# Reading a minibinder's interface with a YhcH/YjgK/YiaL protein

The starting design is a helical minibinder of 94 residues, modelled against a bacterial YhcH/YjgK/YiaL family protein.

Target: MIIDKLKNASFYYGISEKIATALKYLEKTDLSEFQNGKYEIEGDDIFVIVQDYHTKPVSEGKFEAHRKYIDIQYIIKGVEKMGYTYVHNLKPSTEYDEEKDIIFLEGDGDFVTVEKGFFTIFATEDAHMPGIESKTSEYVKKAVVKIKV

Starting design: QTEIERLRARRKALFYFFLDLDYSNLGSEPDGYYQRIIALNRAFHRPLREYDALDRAGDSGASRARMGELLAEMREILRQIAPILEALVRAAAQ

Computed backbone of the complex, before any changes:
Amino acid sequence: MIIDKLKNASFYYGISEKIATALKYLEKTDLSEFQNGKYEIEGDDIFVIVQDYHTKPVSEGKFEAHRKYIDIQYIIKGVEKMGYTYVHNLKPSTEYDEEKDIIFLEGDGDFVTVEKGFFTIFATEDAHMPGIESKTSEYVKKAVVKIKV
Amino acid sequence: QTEIERLRARRKALFYFFLDLDYSNLGSEPDGYYQRIIALNRAFHRPLREYDALDRAGDSGASRARMGELLAEMREILRQIAPILEALVRAAAQ
């Protein structure tokens, strides 16, 4: 699991060519005016989902993990808490959905505050619980770049 | 190499060259050039998806005519990217 400012993205280019491409896209793209939806960067290998919502209490949150894609989650506007733990610290609560590339899990993790201009990278073994309120429910606009493993 | 394969490769070459430009060395970019290239790259993926769906279907003479139109659309999009990149490279050299 990685968390940093987008202006520090160049420190992470060495992880993989696809991660570097995704970070460079975020650096050059003003996503603040994008409508919600899916935007291809490199076909199905790299794409971005733009979404917005209001943050929710941790009691309504669910841990999730992915097997086919790595997440880069970038906060365009607002602030949220994201839960994190190693996926094998949790108990699956659903079966893995092959079509949606998602599994839900139950248990505890650690939370980090992620604000405007910050990104997180969640690999396939990083269970995460995004969209959690810091103090009260707040508006968040977020980009999630999906990178095929 | 088929025309669709050449168009895929050229799109990737142009767009990745754009992404690899050193952002710190560009100073003030010309108004909207980054967003224009990003929009053109996005615009390329729609006719590509339609072309691939028609190719997989393996269908009629109407399908081949439509595929020809989609190739022309992709060629035009790539034709628009190259001069914008040249302008960005010149601006970066300032």

The binder's first helix and following loop lie against the target's helical T21, K24 and K28 and reach E42. Its second helix covers the target's Y25 and the strand from Y39 to E42.

All structures and binding effects here are model predictions, and experiments might disagree. Each design mutates the template, meaning the best binder so far.

## K12H + F18H + L19M

In the binder's first helix, K12 grazes the target's E42, F18 rests on K28, and L19 touches K24 and makes a backbone hydrogen bond to K28. Is this design a better predicted binder?

No, it is far poorer, with no reliable placement on the target. Disturbed packing around both target lysines may be responsible.

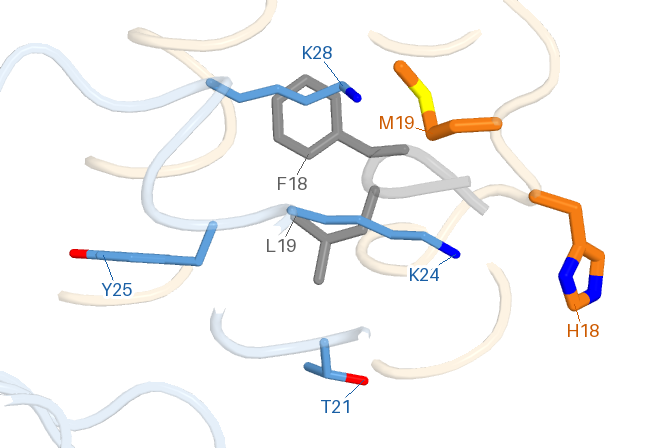
L19M and F18H overlaid on the template's pose near the target's K24 and K28, with old side chains gray, new ones orange and target residues blue. Here and below, any dashes link polar atoms that lie close in one sampled model; the text counts only contacts that most of the models share.

## F18H + Y34F

Binder F18 and second-helix Y34 both lean on the target's K28. Would you keep this design or drop it?

Drop it; predicted binding suffers greatly and the pose becomes uncertain. Polar histidine may cover lysine's hydrocarbon stem poorly.

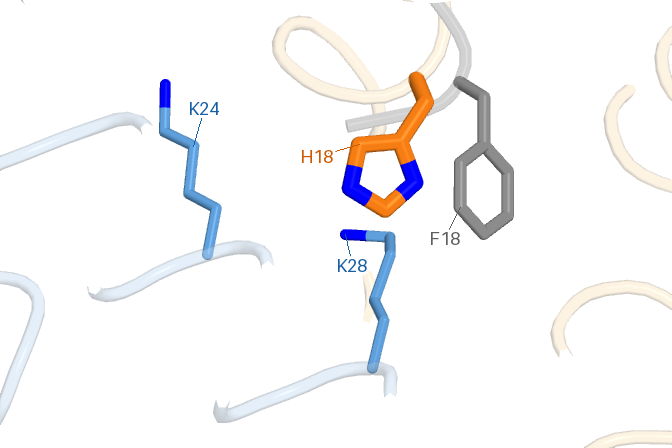
F18H overlaid on the template's pose beside the target's K24 and K28.

## Y16R + F18M

Binder Y16, in the first helix, touches the target's T21 and hydrogen-bonds to E42, while F18 meets K28. Does the modelled design hold on as well as before?

No, far less well, and no clear pose emerges. Either lost ring could matter.

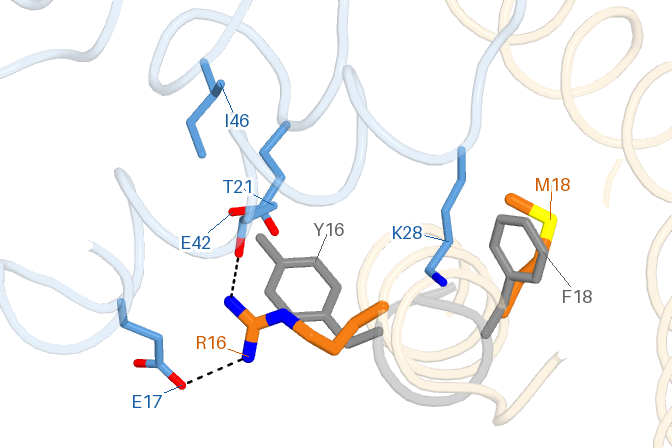
Y16R and F18M with the target's E17, T21, K28 and E42.

## Y16I + F18Y + L19R

These binder positions cover the target's T21, E42, K28 and K24. Which way does predicted affinity move?

Sharply downward, without a dependable pose. Arginine near two target lysines could be repelled, though all three mutations are suspects.

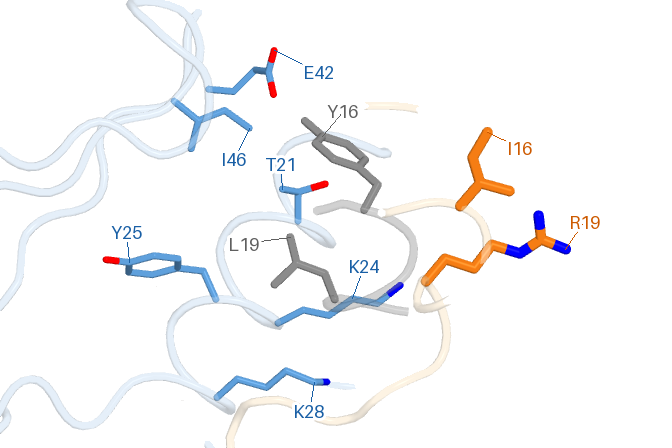
L19R and Y16I overlaid on the template's pose near the target's T21, K24, K28 and E42.

## N41Y + R49N

In the second helix, binder N41 hydrogen-bonds to the backbone of the target's I41, and R49 forms a salt bridge with E40. Is this a stronger binder in the model?

No, much weaker, with its placement unresolved. Both polar anchors to the strand are probably lost.

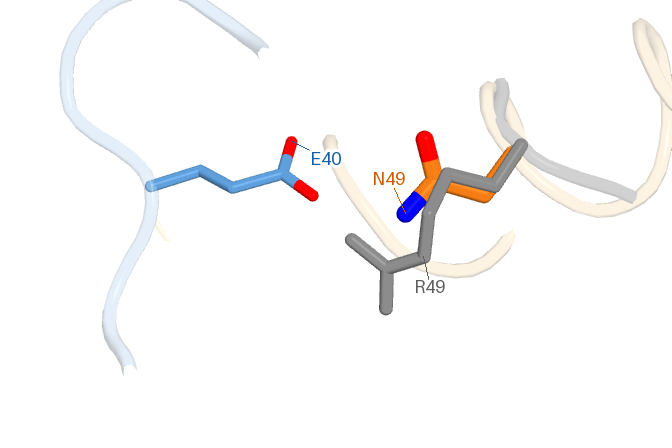
R49N overlaid on the template's pose beside the target's E40.

## Y16R + L21F + H45F

Binder Y16 meets the target's T21 and E42, and loop residue L21 makes a backbone hydrogen bond to K28. Second-helix H45 touches E40 and hydrogen-bonds to G43's backbone. Is this design predicted to beat the template?

Yes, and it becomes the new template. R16 forms a salt bridge with the target's E17, F21 only brushes K28, and F45 spreads across E40, I41, E42 and G43. Binder R42 also gains a hydrogen bond to the target's K38 backbone. Charge pairing and broader strand coverage plausibly help, though neither is isolated. Since Y16R is tolerated here, F18M looks the likelier cause of their joint failure.

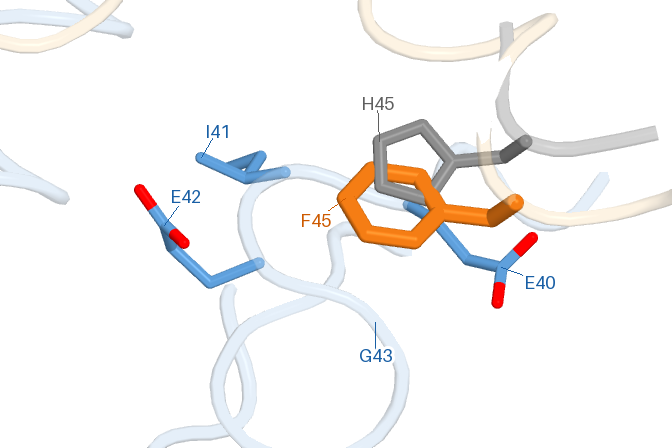
H45F against the target's E40, I41, E42 and G43.

## K12L + Y23F + R49S

Binder K12 skims the target's E42, loop residue Y23 rests on K28, and R49 pairs with E40. Keep or drop?

Drop it; modelled binding falls steeply and no pose is convincing. Removing two positive charges near target glutamates may be costly.

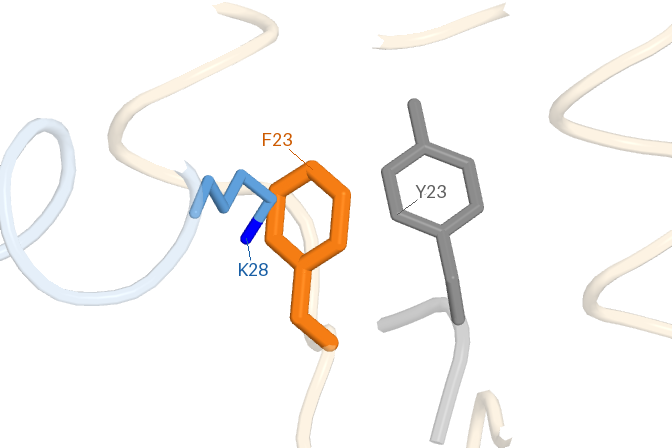
Y23F overlaid on the template's pose beside the target's K28.

## D20E + F21D

Binder D20, ending the first helix, forms a salt bridge with the target's K24, and F21 brushes K28. Does the predicted hold survive?

No, it is far weaker and the placement doubtful. Both new residues are acidic, so facing lysines with negative charge seems insufficient; reach and loop shape may matter.

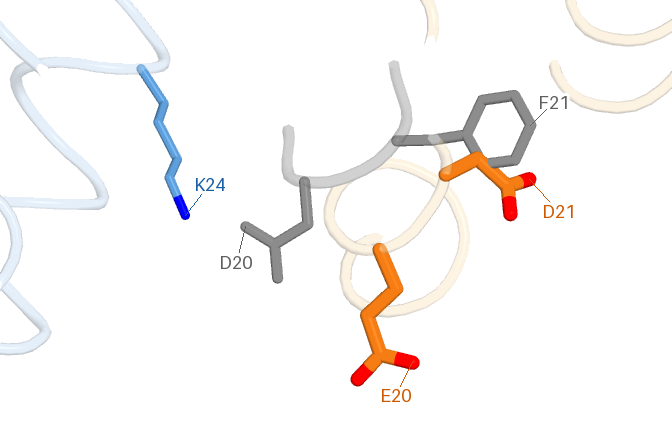
F21D and D20E overlaid on the template's pose near the target's K24.

## E29A + F45N

In the second helix, binder E29 has no lasting target contact, while F45 covers the target's E40 through G43. Where does computed affinity go?

Far down, with no trustworthy pose. Small, polar asparagine probably cannot replace the ring's broad contact.

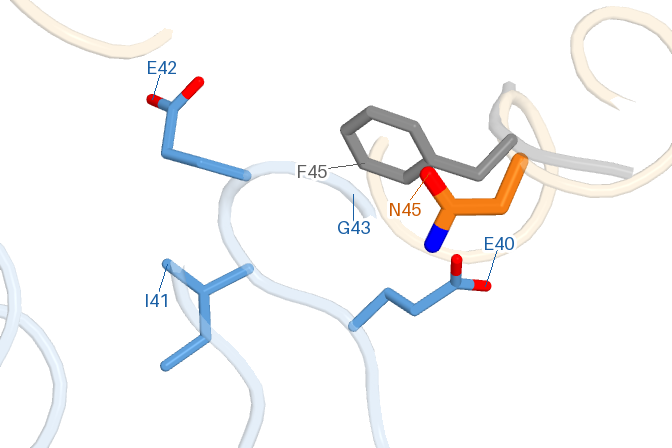
F45N overlaid on the template's pose at the target's E40 through G43.

## R16K + Y34L + R49T

Binder R16 and R49 pair with the target's E17 and E40, and Y34 now just grazes K28. Is stronger binding expected?

No, much weaker, and the model cannot settle on a placement. Lysine preserves the charge at 16, but threonine cannot preserve the E40 salt bridge, a plausible cause.

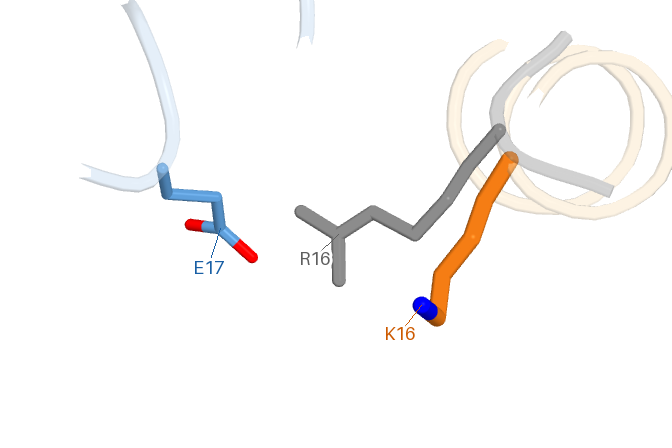
R16K overlaid on the template's pose beside the target's E17.

## K12R + R42H

Binder K12 skims the target's E42. Second-helix R42 touches Y39 and hydrogen-bonds to K38's backbone. Is this the better predicted binder?

Yes, and both mutations join the template. R12 still only skims the target's E42, but H42 nestles against Y25, Y39 and I41, hydrogen-bonding to Y25 and E40's backbone. Binder Q35 gains hydrogen bonds to the target's K28 and D30 backbones, and Y34 settles onto K28, while F15 leaves Y25. A compact, polar ring appears to suit this aromatic patch.

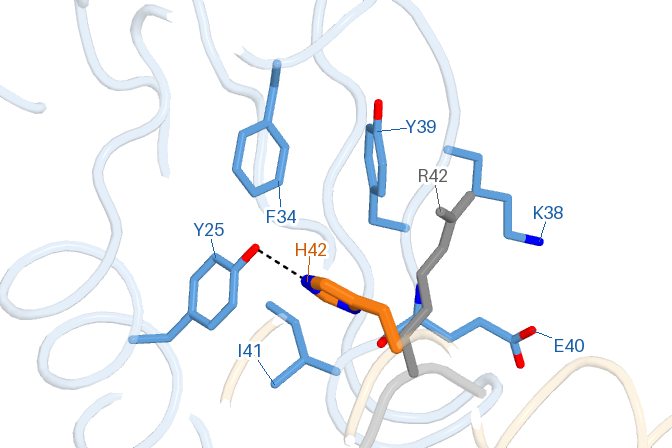
R42H among the target's Y25, Y39, E40 and I41.

## D20Y + F45H

Binder D20 pairs with the target's K24, and F45 lies across E40 through G43. Would you keep this design?

No; predicted binding suffers badly, leaving no credible pose. The starting design docks with H45, so suspicion falls more on the lost salt bridge.

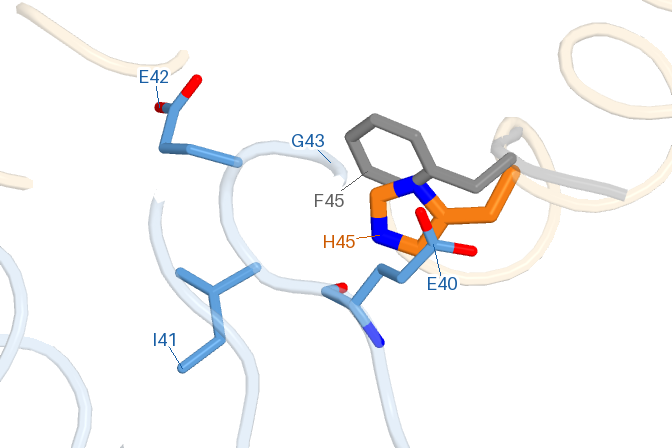
F45H overlaid on the template's pose at the target's E40 through G43.

## Y23F + H42Q + M74L

Binder Y23 touches the target's K28, H42 sits among Y25, Y39 and I41, and third-helix M74 has no steady target contact. Does the modelled design hold on equally well?

No, far less well. F23 still meets the target's K28 and L74 stays uninvolved. Q42 keeps Y39 and the bond to E40's backbone but loses Y25 and I41. Binder Q35 loses its hydrogen bonds, although F21 gains one to K28. The missing histidine ring is the likeliest explanation.

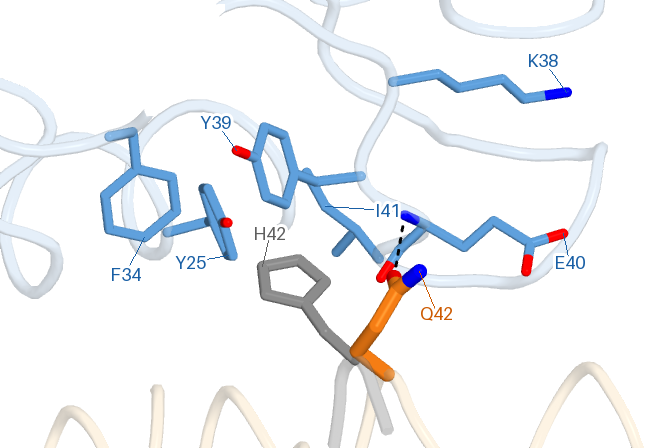
H42Q near the target's Y25, Y39, E40 and I41.

## D31N + Y34F + A93Q

Binder Y34 rests on the target's K28, while second-helix D31 and third-helix A93 make no persistent target contact. Which way does predicted affinity move?

Upward, making this the template. Binder F34 still rests on K28, and N31 and Q93 remain uninvolved, so the contacts do not explain the gain. Tolerance of Y34F does point toward F18H in their earlier pairing.

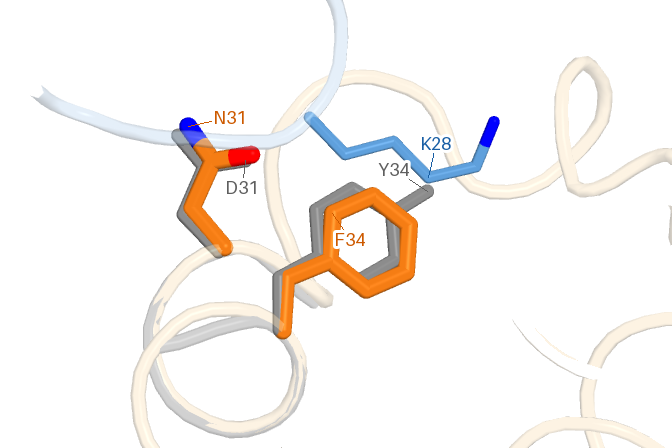
Y34F and D31N, shown with the target's K28.

## R16L + I38V + I81M

Binder R16 pairs with the target's E17, second-helix I38 covers Y25, K28 and T29, and third-helix I81 lacks steady target contact. Is this a stronger computed binder?

No, it is weaker. L16 merely grazes the target's T21 and E42, V38 retains only Y25, and M81 stays uninvolved. Binder F18 leaves K28. New contacts from binder F15, L19 and F34 apparently cannot offset the lost salt bridge and thinner packing.

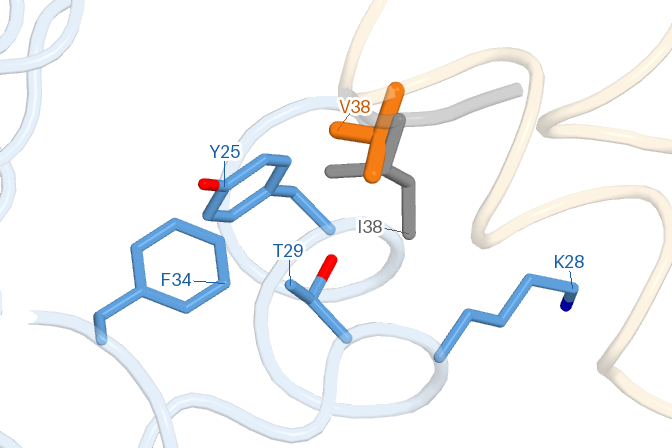
I38V beside the target's Y25, K28 and T29.

## L19Q + D20W

Binder L19 contacts the target's K24 and K28, and D20 pairs with K24. Does the model rate this a better binder?

No, far poorer, with no secure placement. The target's K24 probably loses both a nonpolar neighbour and its charge partner.

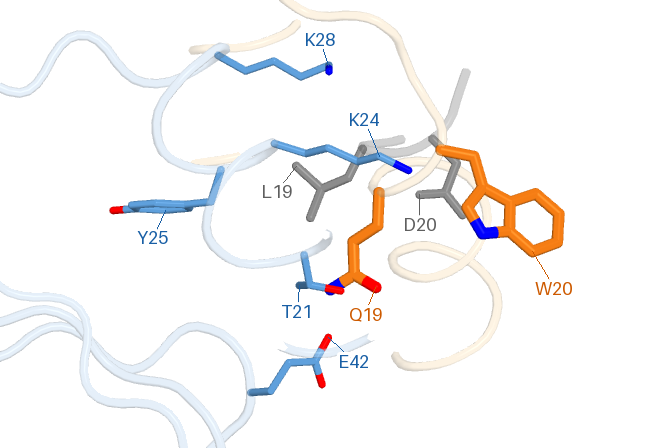
L19Q and D20W overlaid on the template's pose near the target's K24 and K28.

## What the target wants

The best design carries K12R + Y16R + L21F + D31N + Y34F + R42H + H45F + A93Q. It has a confidently modelled interface and far better predicted binding than the start.

Final design: QTEIERLRARRRALFRFFLDFDYSNLGSEPNGYFQRIIALNHAFFRPLREYDALDRAGDSGASRARMGELLAEMREILRQIAPILEALVRAAQQ

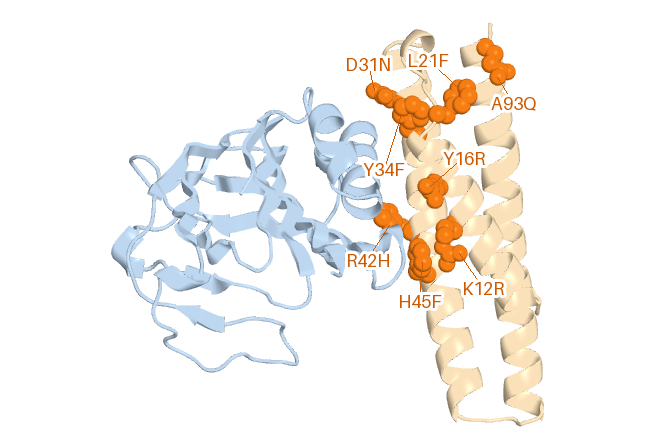
The final complex, with the target pale blue, the binder pale orange and mutated side chains as orange spheres.

The predictions favor complementary charges: binder R11, R16 and R49 against the target's E42, E17 and E40, and binder D20 against K24. They also favor nonpolar cover for the target's K24 and K28, supplied by binder F18, L19, Y23, F34 and I38.

Along the second helix, the modelled interface suits a hydrogen-bonding ring at binder position 42, wedged by the target's Y25, and a broad hydrophobic ring at 45, over E40 through G43. Binder Q35 and N41 add polar side chains that bond to the target's backbone.

The predictions discourage replacing binder F18, L19, D20 or R49, since every design that does so loses its pose. They also discourage shrinking I38 or removing the rings at 42 and 45. Because mutations always come in groups, each single-position preference remains an inference.